Researcher: The target is a MoaD/ThiS family protein from Actinomycetes: MSAPTISIRYFAGAASAAGRDEELITSPSPSPSLDGVLEHLAAVRPAVSEVLNRCSFLWGGVAVRDRHAPLHLPPEGGTLDILPPFAGG

The starting binder is a nanobody: QLQLVESGGGLVQAGGSLRLSCTASGFTRFMGWFRQGPGKEREFVASITVGSGFTYYADSVKGRFTISRDNAKNTLYLQMNSLKSEDTAVYYCAATRSRGGLSVESFDYWGKGTRVTVSS

The predicted pose of the binder on its target:
């Protein structure tokens, strides 16, 4: 019995704000939007809320430009990388 | 502007069930239920992200209460099973158009409340 999961990977300042480098979440939908996932992370981890507003995001290694479009979440799971803006290079 | 109208409260015996409803008059991003017993502070019960459907529950209601939403009707539900006398309270629907959280401060709009009384 498995629900689709998303592996969240926090980098640099995002990891500092989250207090961790990664976590797993269970998606309630096979096609969540990025905005929905971010809303969840902000709800459970208020400390990351501000930094998330300035981050860029990779879904399965591909940049997400439309936060409201559905993400393809395969049964084996997906990976969201959270990358804060460059602070010196 | 955004209006929230609760219904479904009433008197029920312990062990019984009730289903609360809350209809929103417009767009919401995050909705939830809070409750307030006599002389007590308003406390979080459950919430849901509207678009994506992530749910959150207070420990005291996990396994007994289920939050859900009918997006077509713009209506939030709280199914309350295995009710206890401790569940007696006025239940408030709450919403925000911004990113939400699990506290009273996370919500901008509130309904008038619907009373639930659980008798022994």
């Amino acid at each position: 019995m498995s629900a689709p999961t998303i592996s969240i990977r926090y980098f640099a300042g995002a990891a500092s704000a989250a207090g961790r480098d990664e976590e797993l979440i269970t998606s309630p939908s096979p096609s969540p939007s990025l905005d929905g996932v971010l809303e969840h992370l902000a709800a459970v981890r208020p400390a990351v809320s501000e930094v998330l507003n300035r981050c860029s995001f990779l879904w399965g290694g591909v940049a997400v430009r439309d936060r409201h479009a559905p993400l393809h979440l395969p049964p084996e799971g997906g990976t969201l990388d959270i990358l804060p803006p460059f602070a010196g290079g | 502007q955004l209006q929230l109208v609760e219904s479904g409260g009433g008197l029920v015996q312990a062990g019984g069930s009730l289903r609360l409803s809350c209809t929103a008059s417009g767009f919401t991003r995050f909705m939830g239920w809070f409750r307030q017993g006599p002389g007590k502070e308003r406390e979080f019960v459950a919430s849901i992200t509207v678009g994506s459907g992530f749910t959150y529950y207070a420990d005291s209601v996990k396994g007994r209460f289920t939050i859900s939403r009918d997006n077509a009707k713009n209506t939030l539900y709280l199914q309350m099973n295995s009710l206890k006398s401790e569940d007696t309270a006025v239940y408030y629907c709450a919403a925000t158009r911004s990113r939400g959280g699990l506290s009273v401060e996370s919500f901008d709009y509130w309904g008038k409340g619907t009373r639930v009384t659980v008798s022994s």

Where do they meet?

Modeller: Mainly along a target helix carrying Asp35, Gly36, Glu39, His40, Ala43 and Val44, with Ile25 on a nearby strand and Pro28 in a loop. Numbering is sequential along each chain, with no antibody scheme. All structures and binding effects here are computed estimates, untested by experiment.

Researcher: The first round changes binder phenylalanine 54 to leucine and arginine 99 to lysine. Phe54 rests against target Ile25, Pro28 and His40, while Arg99's contacts include a salt bridge to target Asp35. Is the pair likely to harm binding?

Modeller: Yes, it is predicted to be very harmful, so the starting design stays. No reliable pose emerges. Losing the aromatic ring or arginine's broad charged group could each be responsible.

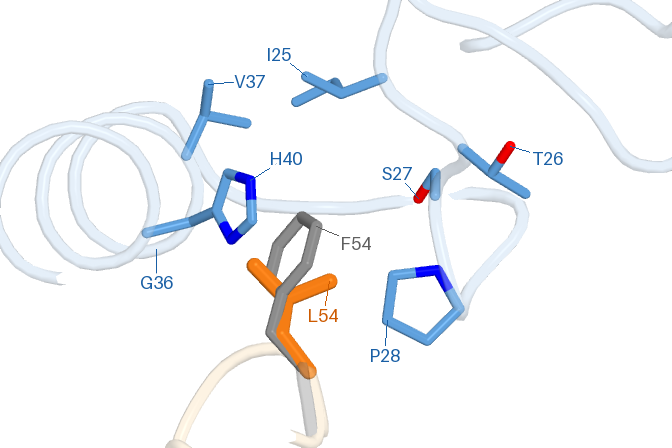
Phenylalanine 54 to leucine on the earlier pose, with the old side chain gray, the new orange, and target residues, including Ile25, Pro28 and His40, blue. Here and below, any dashes link polar atoms that lie close in one sampled model; the description keeps to bonds found in a majority of the models.

Researcher: Binder Ser52 sits against target Gly36. With serine 52 to histidine, does the nanobody hold on as well as before?

Modeller: No, it is predicted to hold on less well, and we keep serine. The variant's placement is uncertain; a ring may be too bulky so close to the helix.

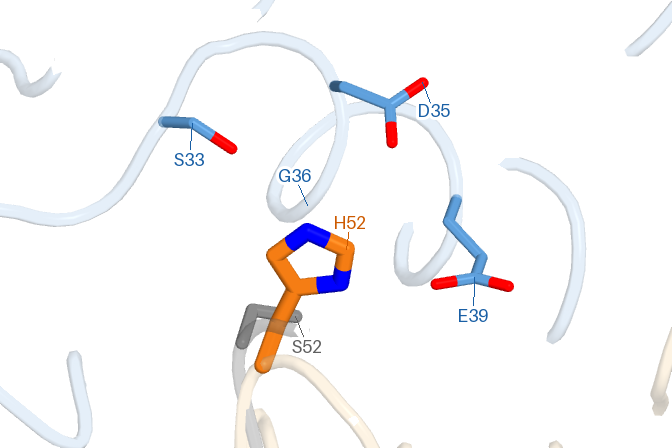
Serine 52 to histidine, near target Asp35, Gly36 and Glu39.

Researcher: Binder Gly101 only grazes target Ala43. Should glycine 101 to serine go into affinity maturation?

Modeller: Yes, it seems to boost predicted binding, giving the best design so far. Ser101 settles against target Ala43, as does binder Tyr56. The small side chain probably fills a gap.

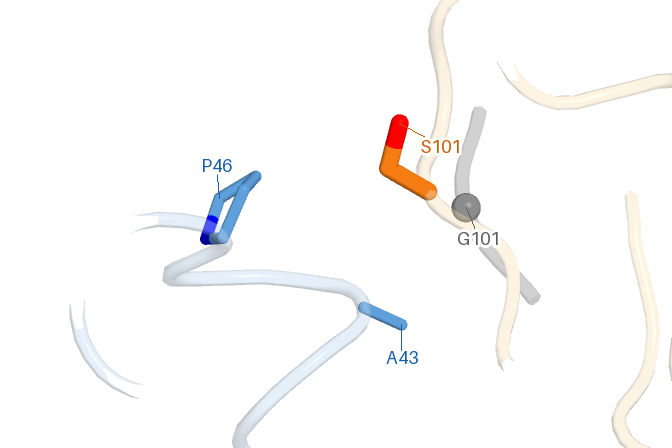
Glycine 101 to serine, beside target Ala43 and Pro46.

Researcher: Binder Phe54 now touches target Ile25, Ser27, Pro28 and His40. If we change phenylalanine 54 to tyrosine, do we lose affinity?

Modeller: Yes, predicted affinity falls, so phenylalanine stays. Tyrosine keeps target Pro28 and His40 but loses Ile25 and Ser27. Its hydroxyl may fit poorly in this largely nonpolar patch.

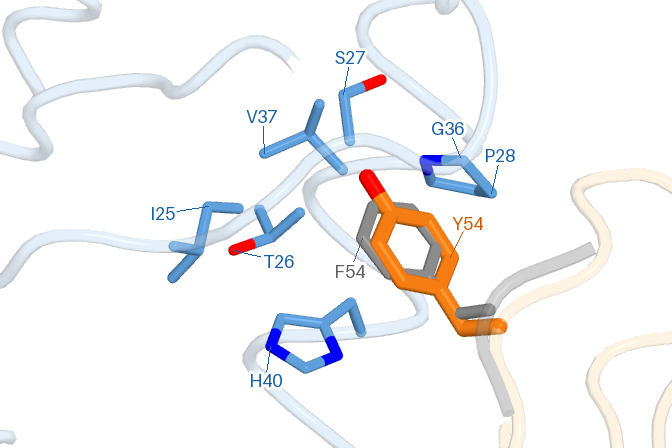
Phenylalanine 54 to tyrosine, among target Ile25, Ser27, Pro28 and His40.

Researcher: Against that same patch, is binder phenylalanine 54 to asparagine likely to be harmful?

Modeller: Yes, severely so in the prediction, which finds no dependable pose, and we drop it. A short polar amide presumably cannot replace the ring's broad hydrophobic surface.

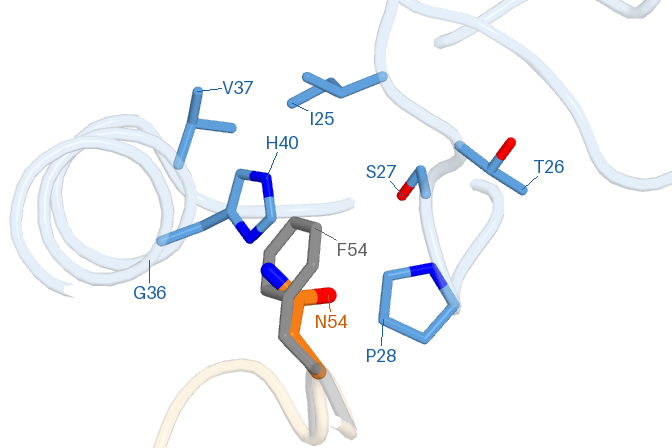
Phenylalanine 54 to asparagine on the earlier pose, near target Ile25, Pro28 and His40.

Researcher: Binder Arg29 forms salt bridges with target Asp35 and Glu39. Does the arginine 29 to tyrosine variant hold on as well?

Modeller: No, its modelled hold is far weaker, with no clear placement, so arginine stays. The likely reason is that neutral tyrosine cannot balance the helix's negative charges.

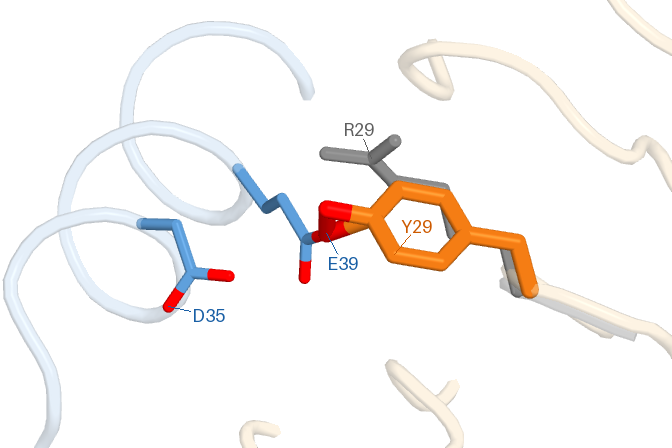
Arginine 29 to tyrosine, facing target Asp35 and Glu39.

Researcher: Binder Gly100 just brushes target Ala42 and Ala43. Should glycine 100 to leucine go forward?

Modeller: No, it seems to undermine predicted binding badly, leaving no convincing pose. There may be no room for leucine, or the loop may need a backbone shape that glycine adopts more easily.

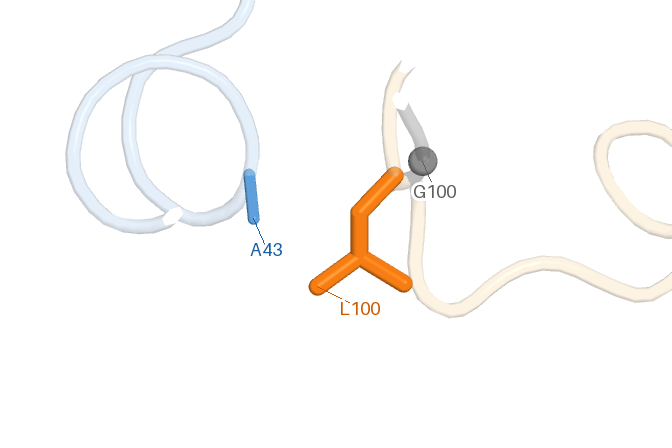
Glycine 100 to leucine, beside target Ala43.

Researcher: Binder Tyr56 hydrogen-bonds to target His40 and touches Ala43 and Val44; binder Ser101 also meets that alanine. If we change tyrosine 56 to leucine and serine 101 to arginine, do we lose affinity?

Modeller: Yes, predicted affinity falls sharply, and neither is kept. The complex is poorly defined. Leucine removes a polar ring and arginine may crowd the helix, but their effects cannot be separated.

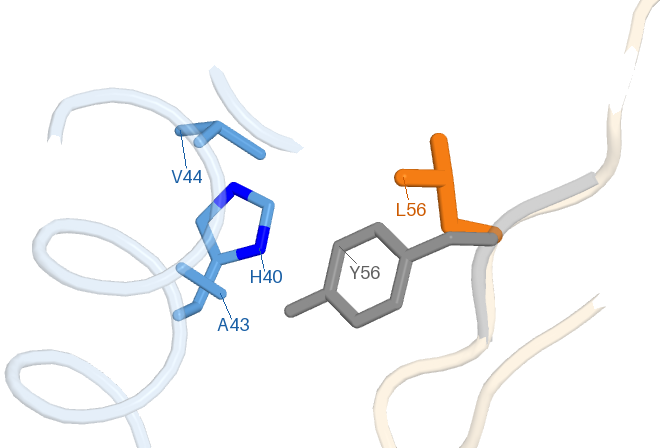
Tyrosine 56 to leucine on the earlier pose, near target His40, Ala43 and Val44.

Researcher: Binder Ser52 touches target Gly36 and hydrogen-bonds to Glu39, while binder Phe54 covers the patch around target Pro28. Are serine 52 to aspartate and phenylalanine 54 to leucine likely to be harmful together?

Modeller: Yes, the expected harm is large, so both are dropped. No trustworthy pose appears. Aspartate might be repelled by the acidic helix, and leucine might underfill the patch.

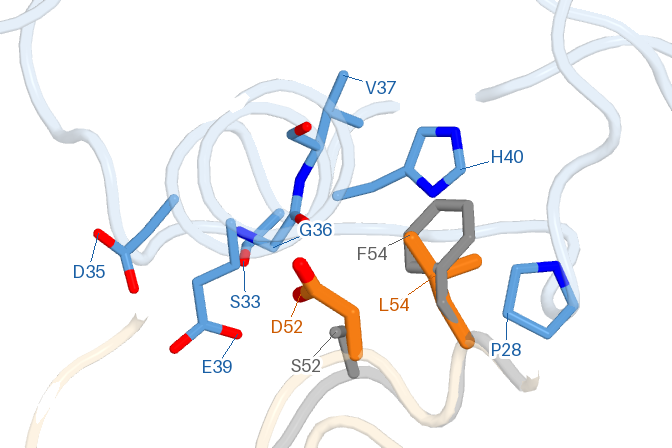
Serine 52 to aspartate and phenylalanine 54 to leucine on the earlier pose, near target Pro28, Gly36, Glu39 and His40.

Researcher: Binder Tyr56 still contacts target His40, Ala43 and Val44. With tyrosine 56 to histidine, does the nanobody hold on as well?

Modeller: Yes, and even better in the prediction, making this the best design so far. His56 keeps only target Val44, but binder Thr49 gains target Glu39, and binder Phe54 gains target Pro32 and Gly36. Meanwhile, binder Arg29 loses its bridge to target Asp35 and its packing against Glu39, and binder Ser52 loses its hydrogen bond. The smaller ring may let neighbours settle closer, though these mixed changes do not clearly explain the gain.

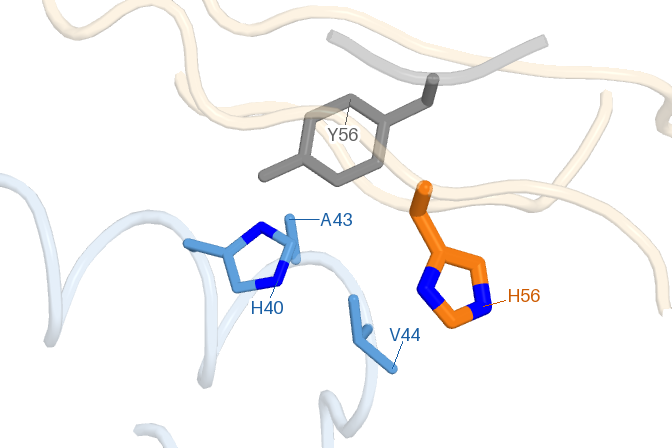
Tyrosine 56 to histidine, beside target His40, Ala43 and Val44.

Researcher: Binder Ser101 and Leu102 lie against target Ala43 and Val44, respectively. Should serine 101 to glycine with leucine 102 to tyrosine go into affinity maturation?

Modeller: No, the pair seems to weaken computed binding greatly, and the pose is unresolved. Glycine gives up an earlier gain, and tyrosine may be too large for its spot.

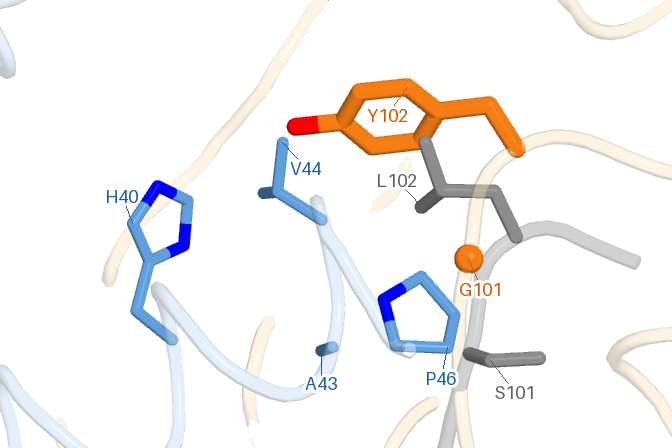
Serine 101 to glycine and leucine 102 to tyrosine, near target Ala43, Val44 and Pro46.

Researcher: Binder Arg99 now only skims target Leu38, Glu39 and Ala42, and binder Ser101 touches target Ala43. If we change arginine 99 to leucine and serine 101 to phenylalanine, do we lose affinity?

Modeller: Yes, expected affinity drops steeply, with no reliable pose, so neither stays. Arginine's charge may help even without close contact, or phenylalanine may clash with the target.

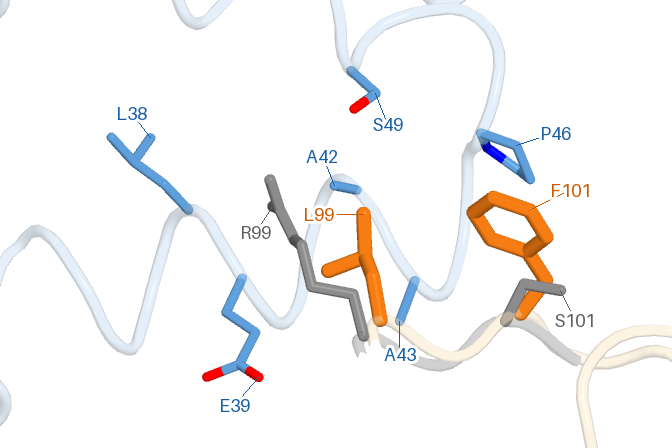
Arginine 99 to leucine and serine 101 to phenylalanine on the earlier pose, near target Glu39, Ala42, Ala43 and Pro46.

Researcher: Binder Phe30 touches target Ala43, and binder Thr49 touches target Glu39. Are phenylalanine 30 to leucine and threonine 49 to leucine likely to be harmful?

Modeller: No, they are predicted to be beneficial, and both join the best design so far. Leu30 makes no consistent target contact, while Leu49 reaches target Glu39 and His40. Binder Ser101 gains target Pro46, and binder Leu102 gains target Ala43. Leu49 may cover the helix better while Leu30 frees space, but neither mutation can be credited alone.

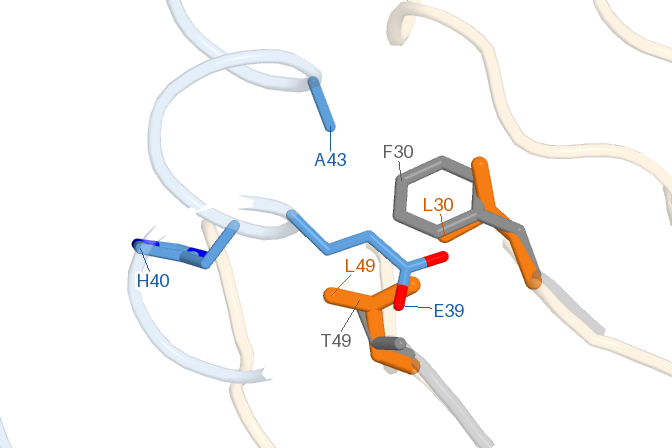
Phenylalanine 30 to leucine and threonine 49 to leucine, near target Glu39, His40 and Ala43.

Researcher: Binder Leu49 has those two helix contacts, and binder His56 touches target Val44. With leucine 49 to asparagine and histidine 56 to methionine, does the nanobody hold on as well?

Modeller: No, it is predicted to hold on far less well, and both are dropped. Its placement is unclear. Reduced hydrophobic packing at 49 or the missing ring at 56 could be the cause.

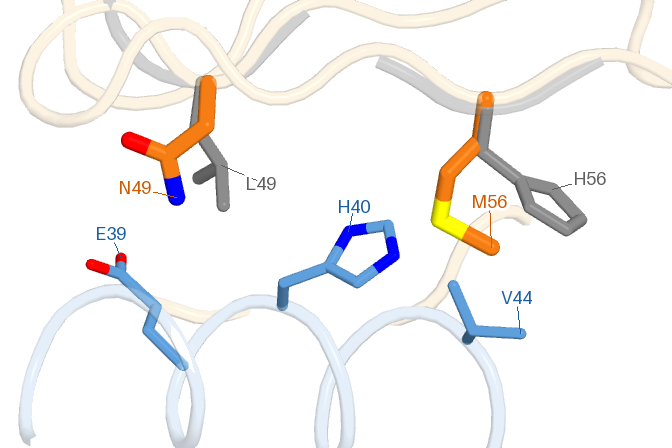
Leucine 49 to asparagine and histidine 56 to methionine on the earlier pose, near target Glu39, His40 and Val44.

Researcher: Binder Leu102 lies against target Ala43 and Val44, with a backbone-to-backbone hydrogen bond to the alanine. Should leucine 102 to phenylalanine go forward?

Modeller: No, it seems to undermine predicted binding severely. Yet those contacts all persist, and binder Ser101 adds one with target Ala43. The contacts do not explain this loss.

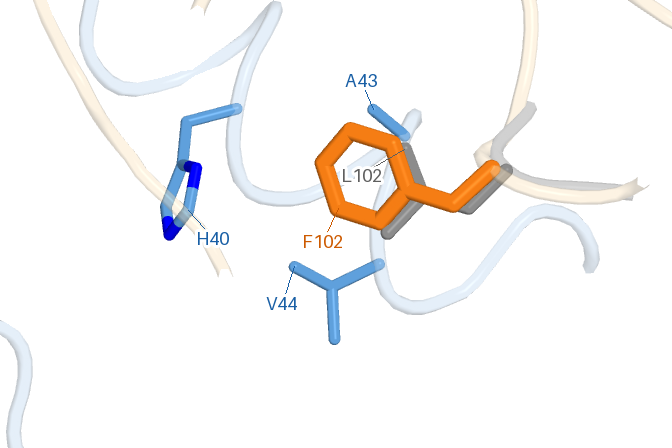
Leucine 102 to phenylalanine, beside target His40, Ala43 and Val44.

Researcher: Binder His56 and Ser101 touch target Val44 and Pro46, respectively. If we change histidine 56 to tyrosine and serine 101 to glycine, do we lose affinity?

Modeller: Yes, predicted affinity falls, so neither reversion stays. Tyr56 meets target His40 and Val44, but Gly101 hardly reaches the target. Binder Arg99 loses its bridge to target Asp35 and its contact with Glu39, and binder Leu102 loses its backbone hydrogen bond. The loop carrying them seems less well seated.

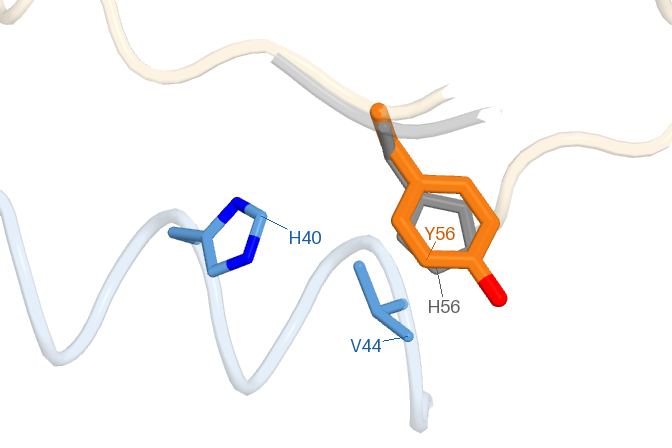
Histidine 56 to tyrosine, beside target His40 and Val44.

Researcher: In the best design so far, binder Arg29 forms a salt bridge with target Glu39. Is arginine 29 to tyrosine likely to be harmful in this setting?

Modeller: Yes, the predicted harm is again large, and arginine stays. The pose shifts: binder Tyr29 and Leu49 meet target Ala43, binder Leu30 meets target Val44, and binder Thr55 forms a backbone hydrogen bond with target Thr26. However, binder His56 leaves target Val44, and binder Arg99 leaves target Asp35 and Glu39. Arg29's charge probably helps fix the nanobody's position along the helix.

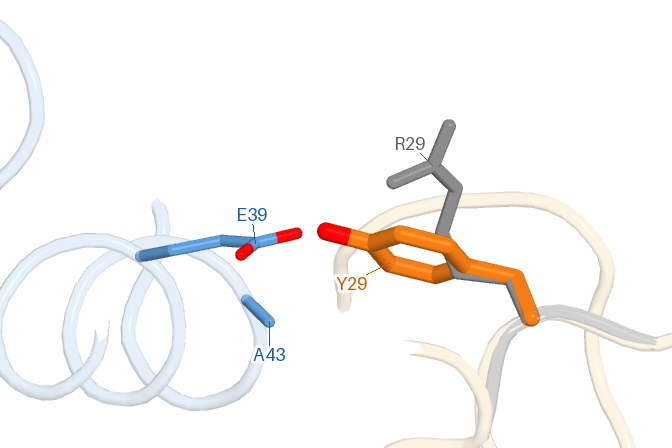
Arginine 29 to tyrosine, with the old binder laid onto the new pose, near target Glu39 and Ala43.

Researcher: Which design is best overall?

Modeller: The one combining glycine 101 to serine, tyrosine 56 to histidine, phenylalanine 30 to leucine and threonine 49 to leucine. It is predicted to bind far better than the start, with a confidently modelled interface.

Its sequence is: QLQLVESGGGLVQAGGSLRLSCTASGFTRLMGWFRQGPGKEREFVASILVGSGFTHYADSVKGRFTISRDNAKNTLYLQMNSLKSEDTAVYYCAATRSRGSLSVESFDYWGKGTRVTVSS

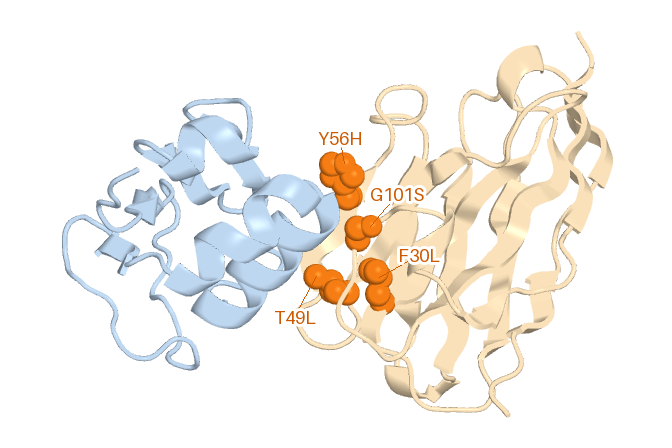
The whole final complex, with the target pale blue, the binder pale orange and side chains that differ from the start as orange spheres.

Researcher: What does this target want from a binder?

Modeller: The predictions favor positive charge facing the acidic helix, with binder Arg29 pairing with target Glu39 and binder Arg99 with target Asp35. They favor phenylalanine at binder position 54, between the target's Ile25 and Pro28 on one side and Gly36, Val37 and His40 on the other.

Along the helix, they favor modest side chains: binder Leu49 against target Glu39 and His40, introduced together with binder Leu30; binder His56 against target Val44; and binder Leu102 against target Ala43 and Val44. The neighbouring binder positions do best small, with glycine at 100 and serine at 101.

Single mutations argue against tyrosine at 29, histidine at 52, tyrosine or asparagine at 54, leucine at 100 and phenylalanine at 102. The case against an acid at 52, a replacement for Arg99 or bulk at 101 is less certain, because it rests on paired mutations.